Computed mutations in a 74-residue minibinder against an enterobacterial ubiquinol-cytochrome C reductase

The target is ubiquinol-cytochrome C reductase from Enterobacterales, possibly a single domain of it.

Target sequence: MSIYNDLVRTSFPDASKERLDEIYSNSSDALSGILTGLESVGNLMFWATDNDSCNYSEEMAANDLRNIGDMLMNIMPIARALQDNSANAKDQLRTMERRAGNKLPVKDSDEQNSN

Starting binder sequence, the first running best: PSPSEREERRRKRQAVRAFVLELLEFLHAVLPLSPEDRAELRAIIDLASEAYDRDDNPMWHAAAQRFMALVHRL

Folding the sequences together gives this model.
Amino acid sequence: MSIYNDLVRTSFPDASKERLDEIYSNSSDALSGILTGLESVGNLMFWATDNDSCNYSEEMAANDLRNIGDMLMNIMPIARALQDNSANAKDQLRTMERRAGNKLPVKDSDEQNSN
Amino acid sequence: PSPSEREERRRKRQAVRAFVLELLEFLHAVLPLSPEDRAELRAIIDLASEAYDRDDNPMWHAAAQRFMALVHRL
């Protein structure tokens, strides 16, 4: 299983038109920022290839760093969402175990290392 | 170009390549790529890392071409 398969959504049940417009805009904007940044990484790879990289000006480098920075700003909320998904999935697993009659192991001894 | 200018350009090139390798490893870790695209990015990083270690310009160019092709497929 890949993280891609865990994240992709094929429908948005009960979403209003306004909410769908917002999802479309946020997703499109984040994708655009990521793709622009990836292209700038490619620019760095090509221009870091030989002595003719003197055609790679300070202005071009500053622009590529800006694009990479913008990409990273678009990625960070995704990383936070993944963190929350992981915590929420763990909480749901614990709930399912309690309701199925499997109790989580109770560590009420002297070890207080978890949570 | 003088010998000191060629060495400075080599040092700058290798520094940029090292930065790019760190950035590619980060992107591999955080981008939610399909299994096929993750495997290709891993292969690109491995090729670029070997090219960096060997200071091999044709090998680095090959990694760059594969990376740009990957980006354009996304």

All structures and binding changes described here are a computational model's predictions; none has been measured.

The first mutant carries L23M, L24M and M68K. In the running best, binder L23 and L24, on helix 1, lie against target V41 and I68 and against target M45, respectively. Binder M68, on helix 3, touches target E39 and G42. The predicted direction of binding is steeply downward, and the model finds no reliable placement for the mutant. The two leucine-to-methionine changes are mild, so the likelier cost is the lysine's charge in a largely nonpolar contact, though the mutations are not separated. The running best is unchanged.

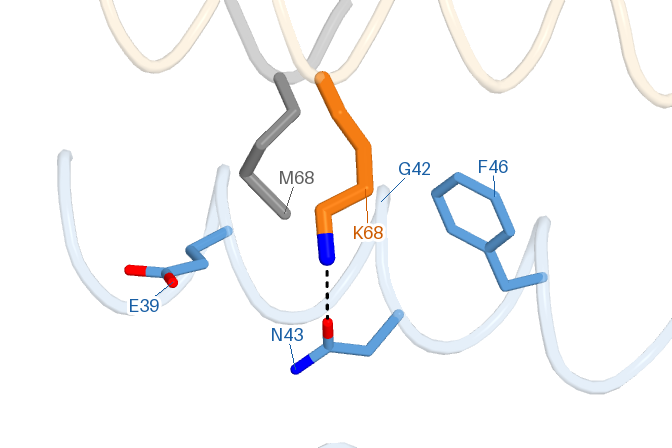
Close-up of M68K, with the old side chain in gray, the new one in orange and target residues E39, G42, N43 and F46 in blue. Throughout, dashed lines are the polar contacts of just the one model drawn; some don't hold up in repeat predictions, and the text doesn't count them.

The next mutant combines L23A, Q65L and F67M. Binder L23 fills space beside target V41 and I68. On helix 3, Q65 covers target F46, and F67 sits among target L38, V41, G42 and M45. The trio is likely a severe setback, by the model's estimate, again without a dependable pose. Alanine is much smaller than leucine and probably leaves the space beside V41 and I68 poorly filled. None of the three is kept.

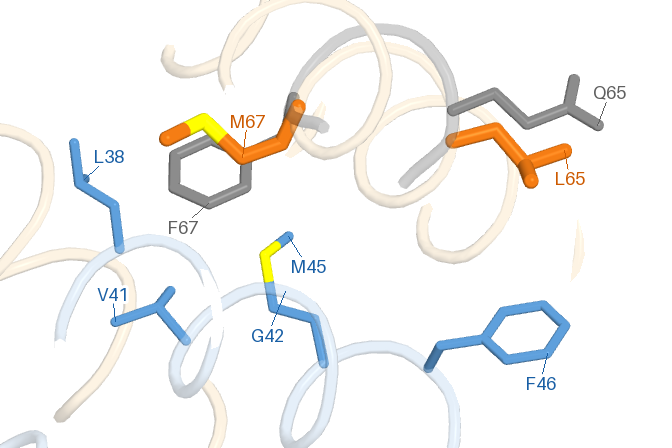
Close-up of F67M and Q65L with target residues L38, V41, G42, M45 and F46.

P32K and S34P alter the loop after helix 1. Binder P32 rests against target L7, while S34 only grazes target Y4. Against the running best, predicted binding is far weaker, and the loop's new contacts cannot be read with confidence. A plausible reason is that lysine brings a charge to a nonpolar neighbor, L7. The running best stays as it was.

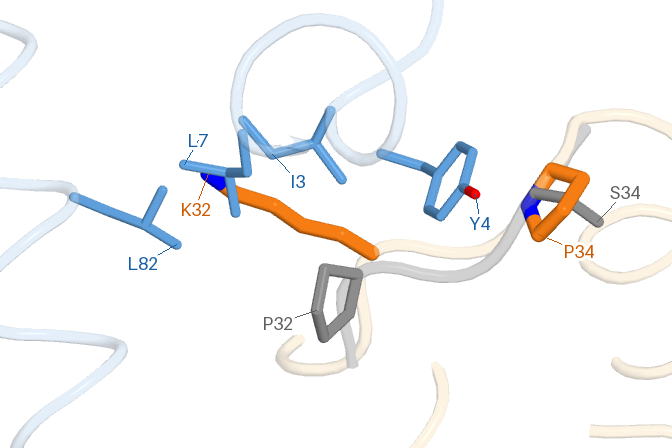
Close-up of P32K and S34P, laid onto the earlier design's pose, with target residues I3, Y4, L7 and L82.

The following mutant pairs K12E with Q65E. Binder K12, on helix 1, has no steady contact with the target, and Q65 lies over target F46. The predicted direction of binding is upward. E65 keeps the F46 contact, E12 still touches nothing steadily, and binder R17 loses its contact with target T49. These contacts do not explain the gain, and the two mutations cannot be told apart. Both E12 and E65 enter the running best.

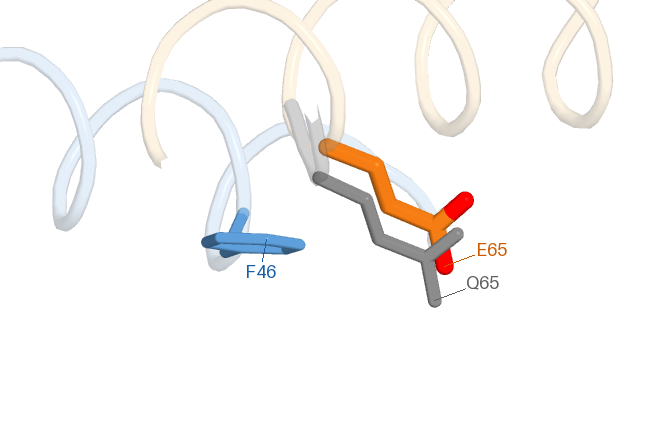
Close-up of Q65E with target residue F46.

R9Q, A48M and V71I are tested together. Binder R9, on helix 1, brushes target D52; A48, on helix 2, has no steady target contact; V71, on helix 3, sits against target L38 and E39. The combination is likely a large setback, as modeled, with no trustworthy pose. One possible cost is the loss of a positive charge near acidic D52, but the trio does not isolate it. All three are dropped.

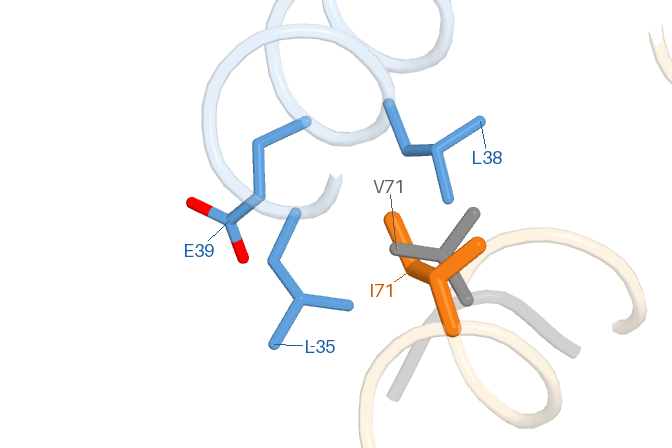
Close-up of V71I with target residues L35, L38 and E39.

The next mutant carries L23M and L33K. Binder L23 again contacts target V41 and I68, and L33, in the loop after helix 1, just reaches target I3. Compared with the running best, the mutant is predicted to bind far more weakly, and its interface is not resolved. Lysine's charge suits the nonpolar surroundings of I3 poorly, which may account for much of the loss. Neither mutation is kept.

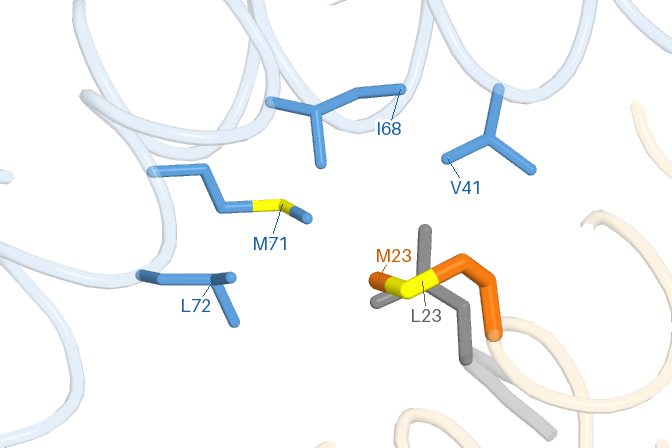
Close-up of L23M with target residues V41, I68, M71 and L72.

L23F and F26Y both fall on helix 1. Binder L23 meets target V41 and I68, and F26 meets target L72. Predicted binding moves sharply downward, and the model does not settle on a pose. Phenylalanine is bulkier than leucine and may not fit the space at position 23, though F26Y could contribute too. The running best is unchanged.

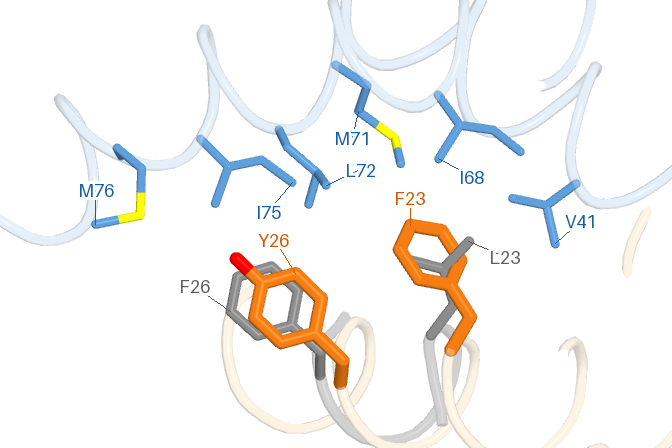
Close-up of L23F and F26Y with target residues V41, I68, M71, L72, I75 and M76.

Another helix 1 mutant joins R13E, L23S and L24A. In the running best, binder R13 lies against target A48, L23 against V41 and I68, and L24 against M45. The mutant is likely a major setback in the model's terms, and no new contact can be assigned. Serine and alanine give up much of the nonpolar bulk that the leucines offer, a probable cause, while the effect of R13E remains unseparated. None is carried forward.

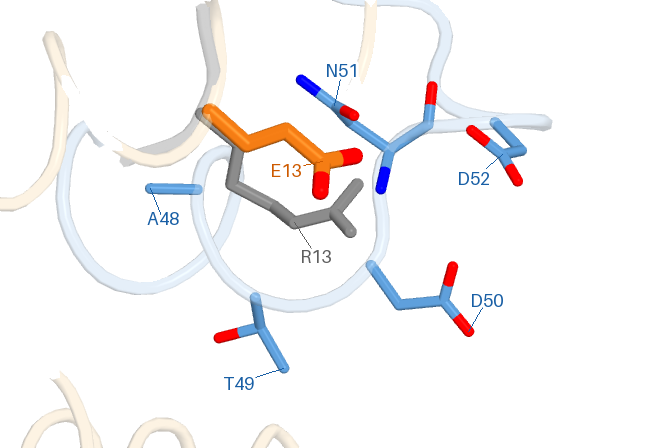
Close-up of R13E, laid onto the earlier design's pose, with target residues A48, T49, D50, N51 and D52.

A63F and F67H sit on helix 3. Binder A63 scarcely reaches target M45, whereas F67 contacts target L38, V41, G42 and M45. Set against the running best, this pair is predicted to be far weaker, and its pose is unreliable. The large ring added at position 63 may crowd a closely packed helix, but the share owed to F67H is unknown. Both are rejected.

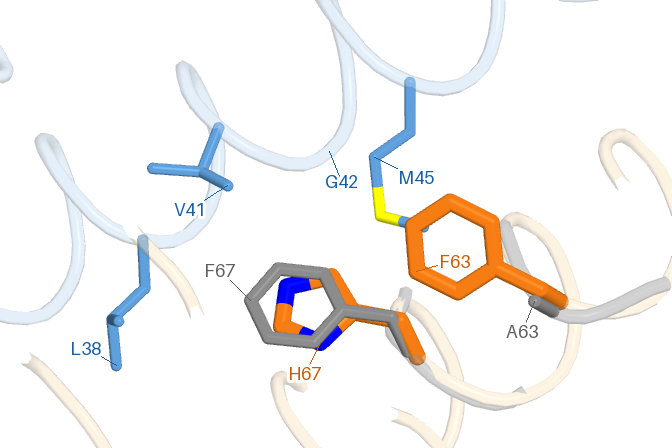
Close-up of F67H and A63F, laid onto the earlier design's pose, with target residues L38, V41, G42 and M45.

The next mutant combines V30Y and F67Y. Binder V30, near the end of helix 1, touches target I75, and F67 holds its place among L38, V41, G42 and M45. The predicted direction of binding is upward. Y67 keeps all four contacts, and its side chain adds a hydrogen bond to the backbone of target L38; Y30 now rests on target A79. Binder F26 gains I75, while L23 loses V41 and W60 loses T49. The added hydrogen bond probably helps, although V30Y may share the credit. Y30 and Y67 join the running best.

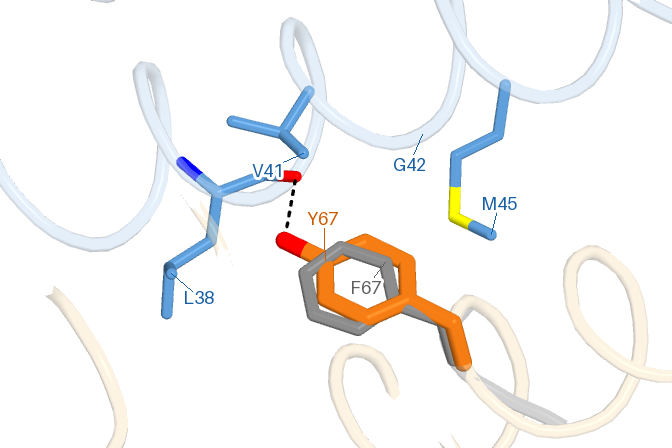
Close-up of F67Y with target residues L38, V41, G42 and M45.

Y30V and E65Q return two positions to their starting residues. Binder Y30 contacts target A79, and E65 contacts target F46. The pair is likely a setback, the model predicts. V30 moves back to target I75 and Q65 stays on F46, but binder L31 loses I75 and P32 loses I78. Valine's smaller side chain may cover less of the target here, though E65Q is not ruled out. The running best keeps Y30 and E65.

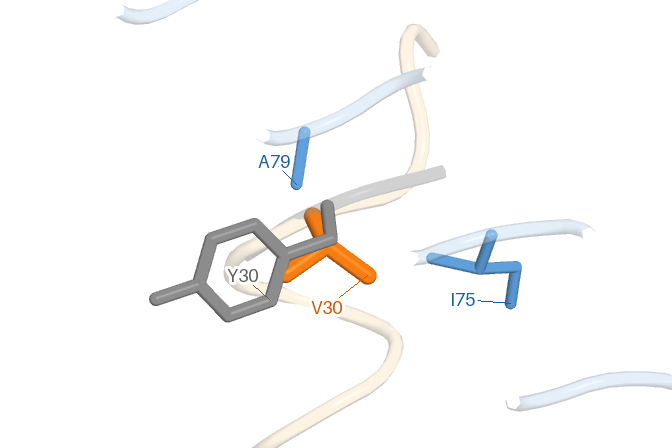
Close-up of Y30V with target residues I75 and A79.

L23I, A43E and E65Q come next. Binder L23 now touches target I68, A43 on helix 2 has no steady contact, and E65 covers target F46. Against the running best, predicted binding is stronger. I23 and Q65 hold the same contacts as before, and E43 still makes none. Binder W60 regains T49, while M68 loses E39. These small shifts do not clearly explain the gain, and no single mutation can claim it. I23, E43 and Q65 are all carried forward.

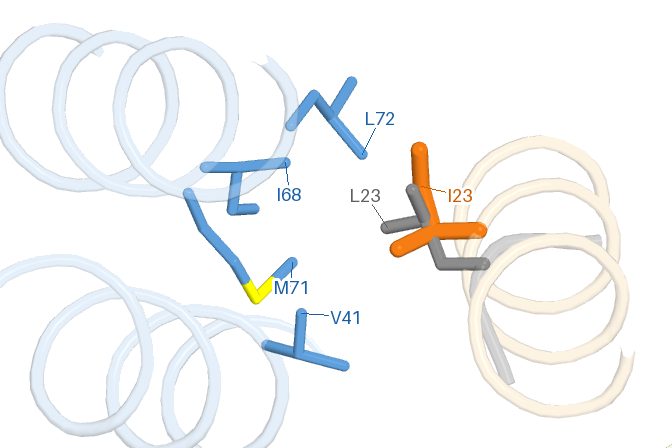
Close-up of L23I with target residues V41, I68, M71 and L72.

The next mutant has I23L, H61F and Y67F. Binder I23 lies on target I68, H61 on helix 3 only skims F46 and T49, and Y67 both contacts L38, V41, G42 and M45 and hydrogen-bonds to the L38 backbone. The predicted direction is downward. F67 keeps the four contacts but not the hydrogen bond, L23 stays on I68, and F61 meets F46 and T49 more fully. Binder R13, P32 and P35 gain D50, L7 and S2, while F19 loses L65. The missing hydrogen bond is a likely cost that the new contacts do not offset. The running best stands.

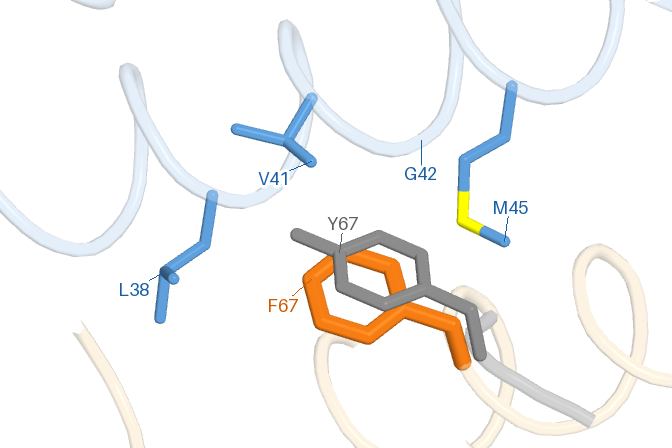
Close-up of Y67F with target residues L38, V41, G42 and M45.

V16L and Y67K are paired next. Binder V16, on helix 1, lightly touches target L44 and A48, and Y67 has the contacts and hydrogen bond just described. The pair is likely a large setback by prediction, with no pose the model can support. Lysine removes the aromatic ring and sets a charge among mostly nonpolar target residues, a probable reason. Neither mutation is kept.

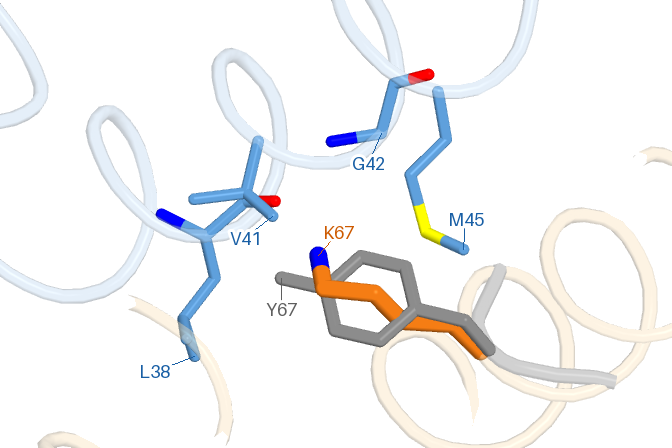
Close-up of Y67K, laid onto the earlier design's pose, with target residues L38, V41, G42 and M45.

R13H, L31I and W60M touch three parts of the binder. R13's side chain hydrogen-bonds to target N51; L31, in the loop, contacts L38 and I75; W60, on helix 3, contacts M45 and T49 and hydrogen-bonds to the M45 backbone. The mutant is predicted to be far weaker than the running best. H13 shifts to target W47, A48 and D50, I31 keeps only I75, and M60 keeps only T49. Binder N57 gains a hydrogen bond to the T49 backbone as well as contact with T49, and M68 regains E39, but I23, F26 and Y30 lose I68, M76 and A79. Methionine cannot replace tryptophan's side-chain hydrogen bond, one likely cost among several. All three are dropped.

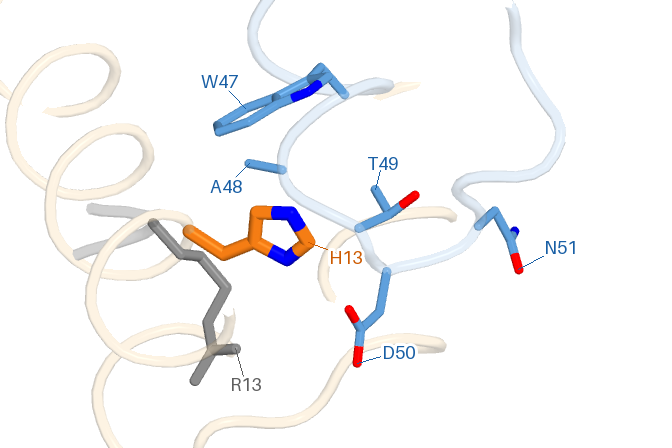
Close-up of R13H with target residues W47, A48, T49, D50 and N51.

The next mutant holds R13Y, L27F and Y67L. Binder R13 bonds to target N51, L27 on helix 1 contacts L38 and M71, and Y67 retains its four contacts and its hydrogen bond. Predicted binding heads steeply downward. Y13 touches only A48, F27 keeps its contacts and adds I75, and L67 is left with V41 alone. Binder L24 trades M45 for V41, L31 trades I75 for I34, and P32 gains L7. Leucine has neither the ring nor the hydroxyl of tyrosine, which fits the thinner contact at position 67, though R13Y may also matter. The running best is unchanged.

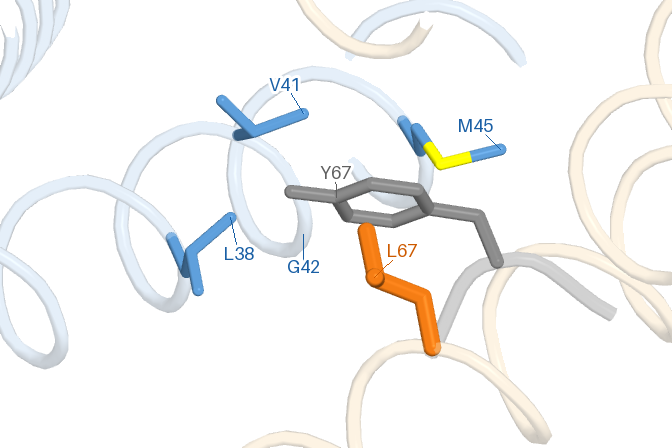
Close-up of Y67L with target residues L38, V41, G42 and M45.

F19S and A64V form another pair. Binder F19, on helix 1, sits against target L44 and L65, and A64, on helix 3, against M45 and F46. The pair is likely a large setback, again as a prediction. S19 has no steady target contact, V64 keeps M45 but loses F46, and binder Q65 and M68 lose F46 as well. Small, polar serine cannot supply phenylalanine's nonpolar surface, a probable part of the loss. Neither is kept.

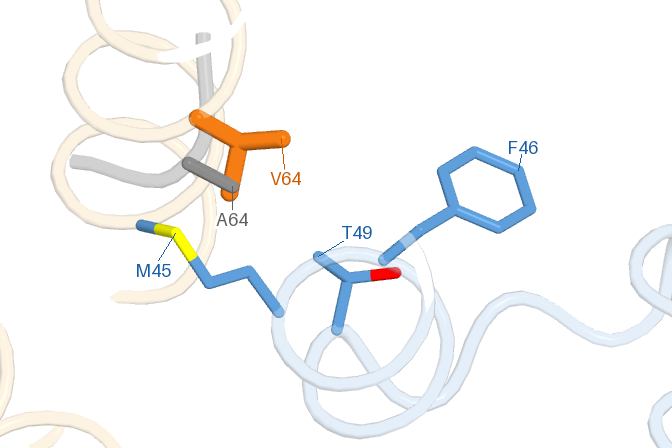
Close-up of A64V with target residues M45, F46 and T49.

The overall best is therefore the mutant that introduced I23, E43 and Q65. It differs from the starting binder by K12E, L23I, V30Y, A43E and F67Y, and its predicted binding is far stronger than the start's.

Final binder sequence: PSPSEREERRRERQAVRAFVLEILEFLHAYLPLSPEDRAELREIIDLASEAYDRDDNPMWHAAAQRYMALVHRL

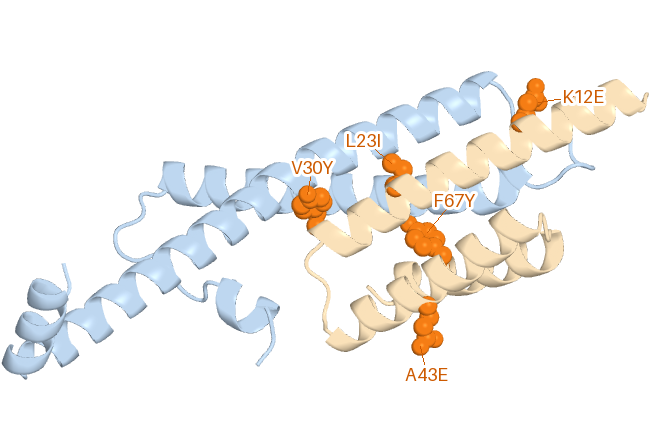
The whole final complex, with the target in pale blue, the binder in pale orange and the side chains that differ from the start as orange spheres.

For this target, the predictions favor a mostly nonpolar binder face with a few well-placed hydrogen bonds. Position 67 carries much of it: an aromatic ring suits target L38, V41, G42 and M45, and tyrosine adds a bond to the L38 backbone. Methionine, histidine, lysine and leucine there all appear in much weaker mutants, though always with other mutations. On helix 1, position 23 favors leucine or isoleucine near I68; methionine, alanine, phenylalanine and serine occur only in losing combinations. Phenylalanine at 19 and 26 and leucine at 24 and 27 are best left in place, as is tryptophan at 60, which bonds to the M45 backbone. Tyrosine at 30, beside A79, looks helpful but is never tested alone. Arginine at 13 can bond to N51, and glutamate, histidine and tyrosine there all accompany large losses.

The clearest thing to avoid is lysine at 32, 33, 67 or 68, where the target offers mainly nonpolar surface. Small or polar replacements at 19 and 23, and extra bulk at 63 or 64, are also poor bets. Position 65 remains open, since glutamine and glutamate both contact F46 and both appear in improved designs. The glutamates at 12 and 43 accompany gains without touching the target steadily, so their value is unexplained.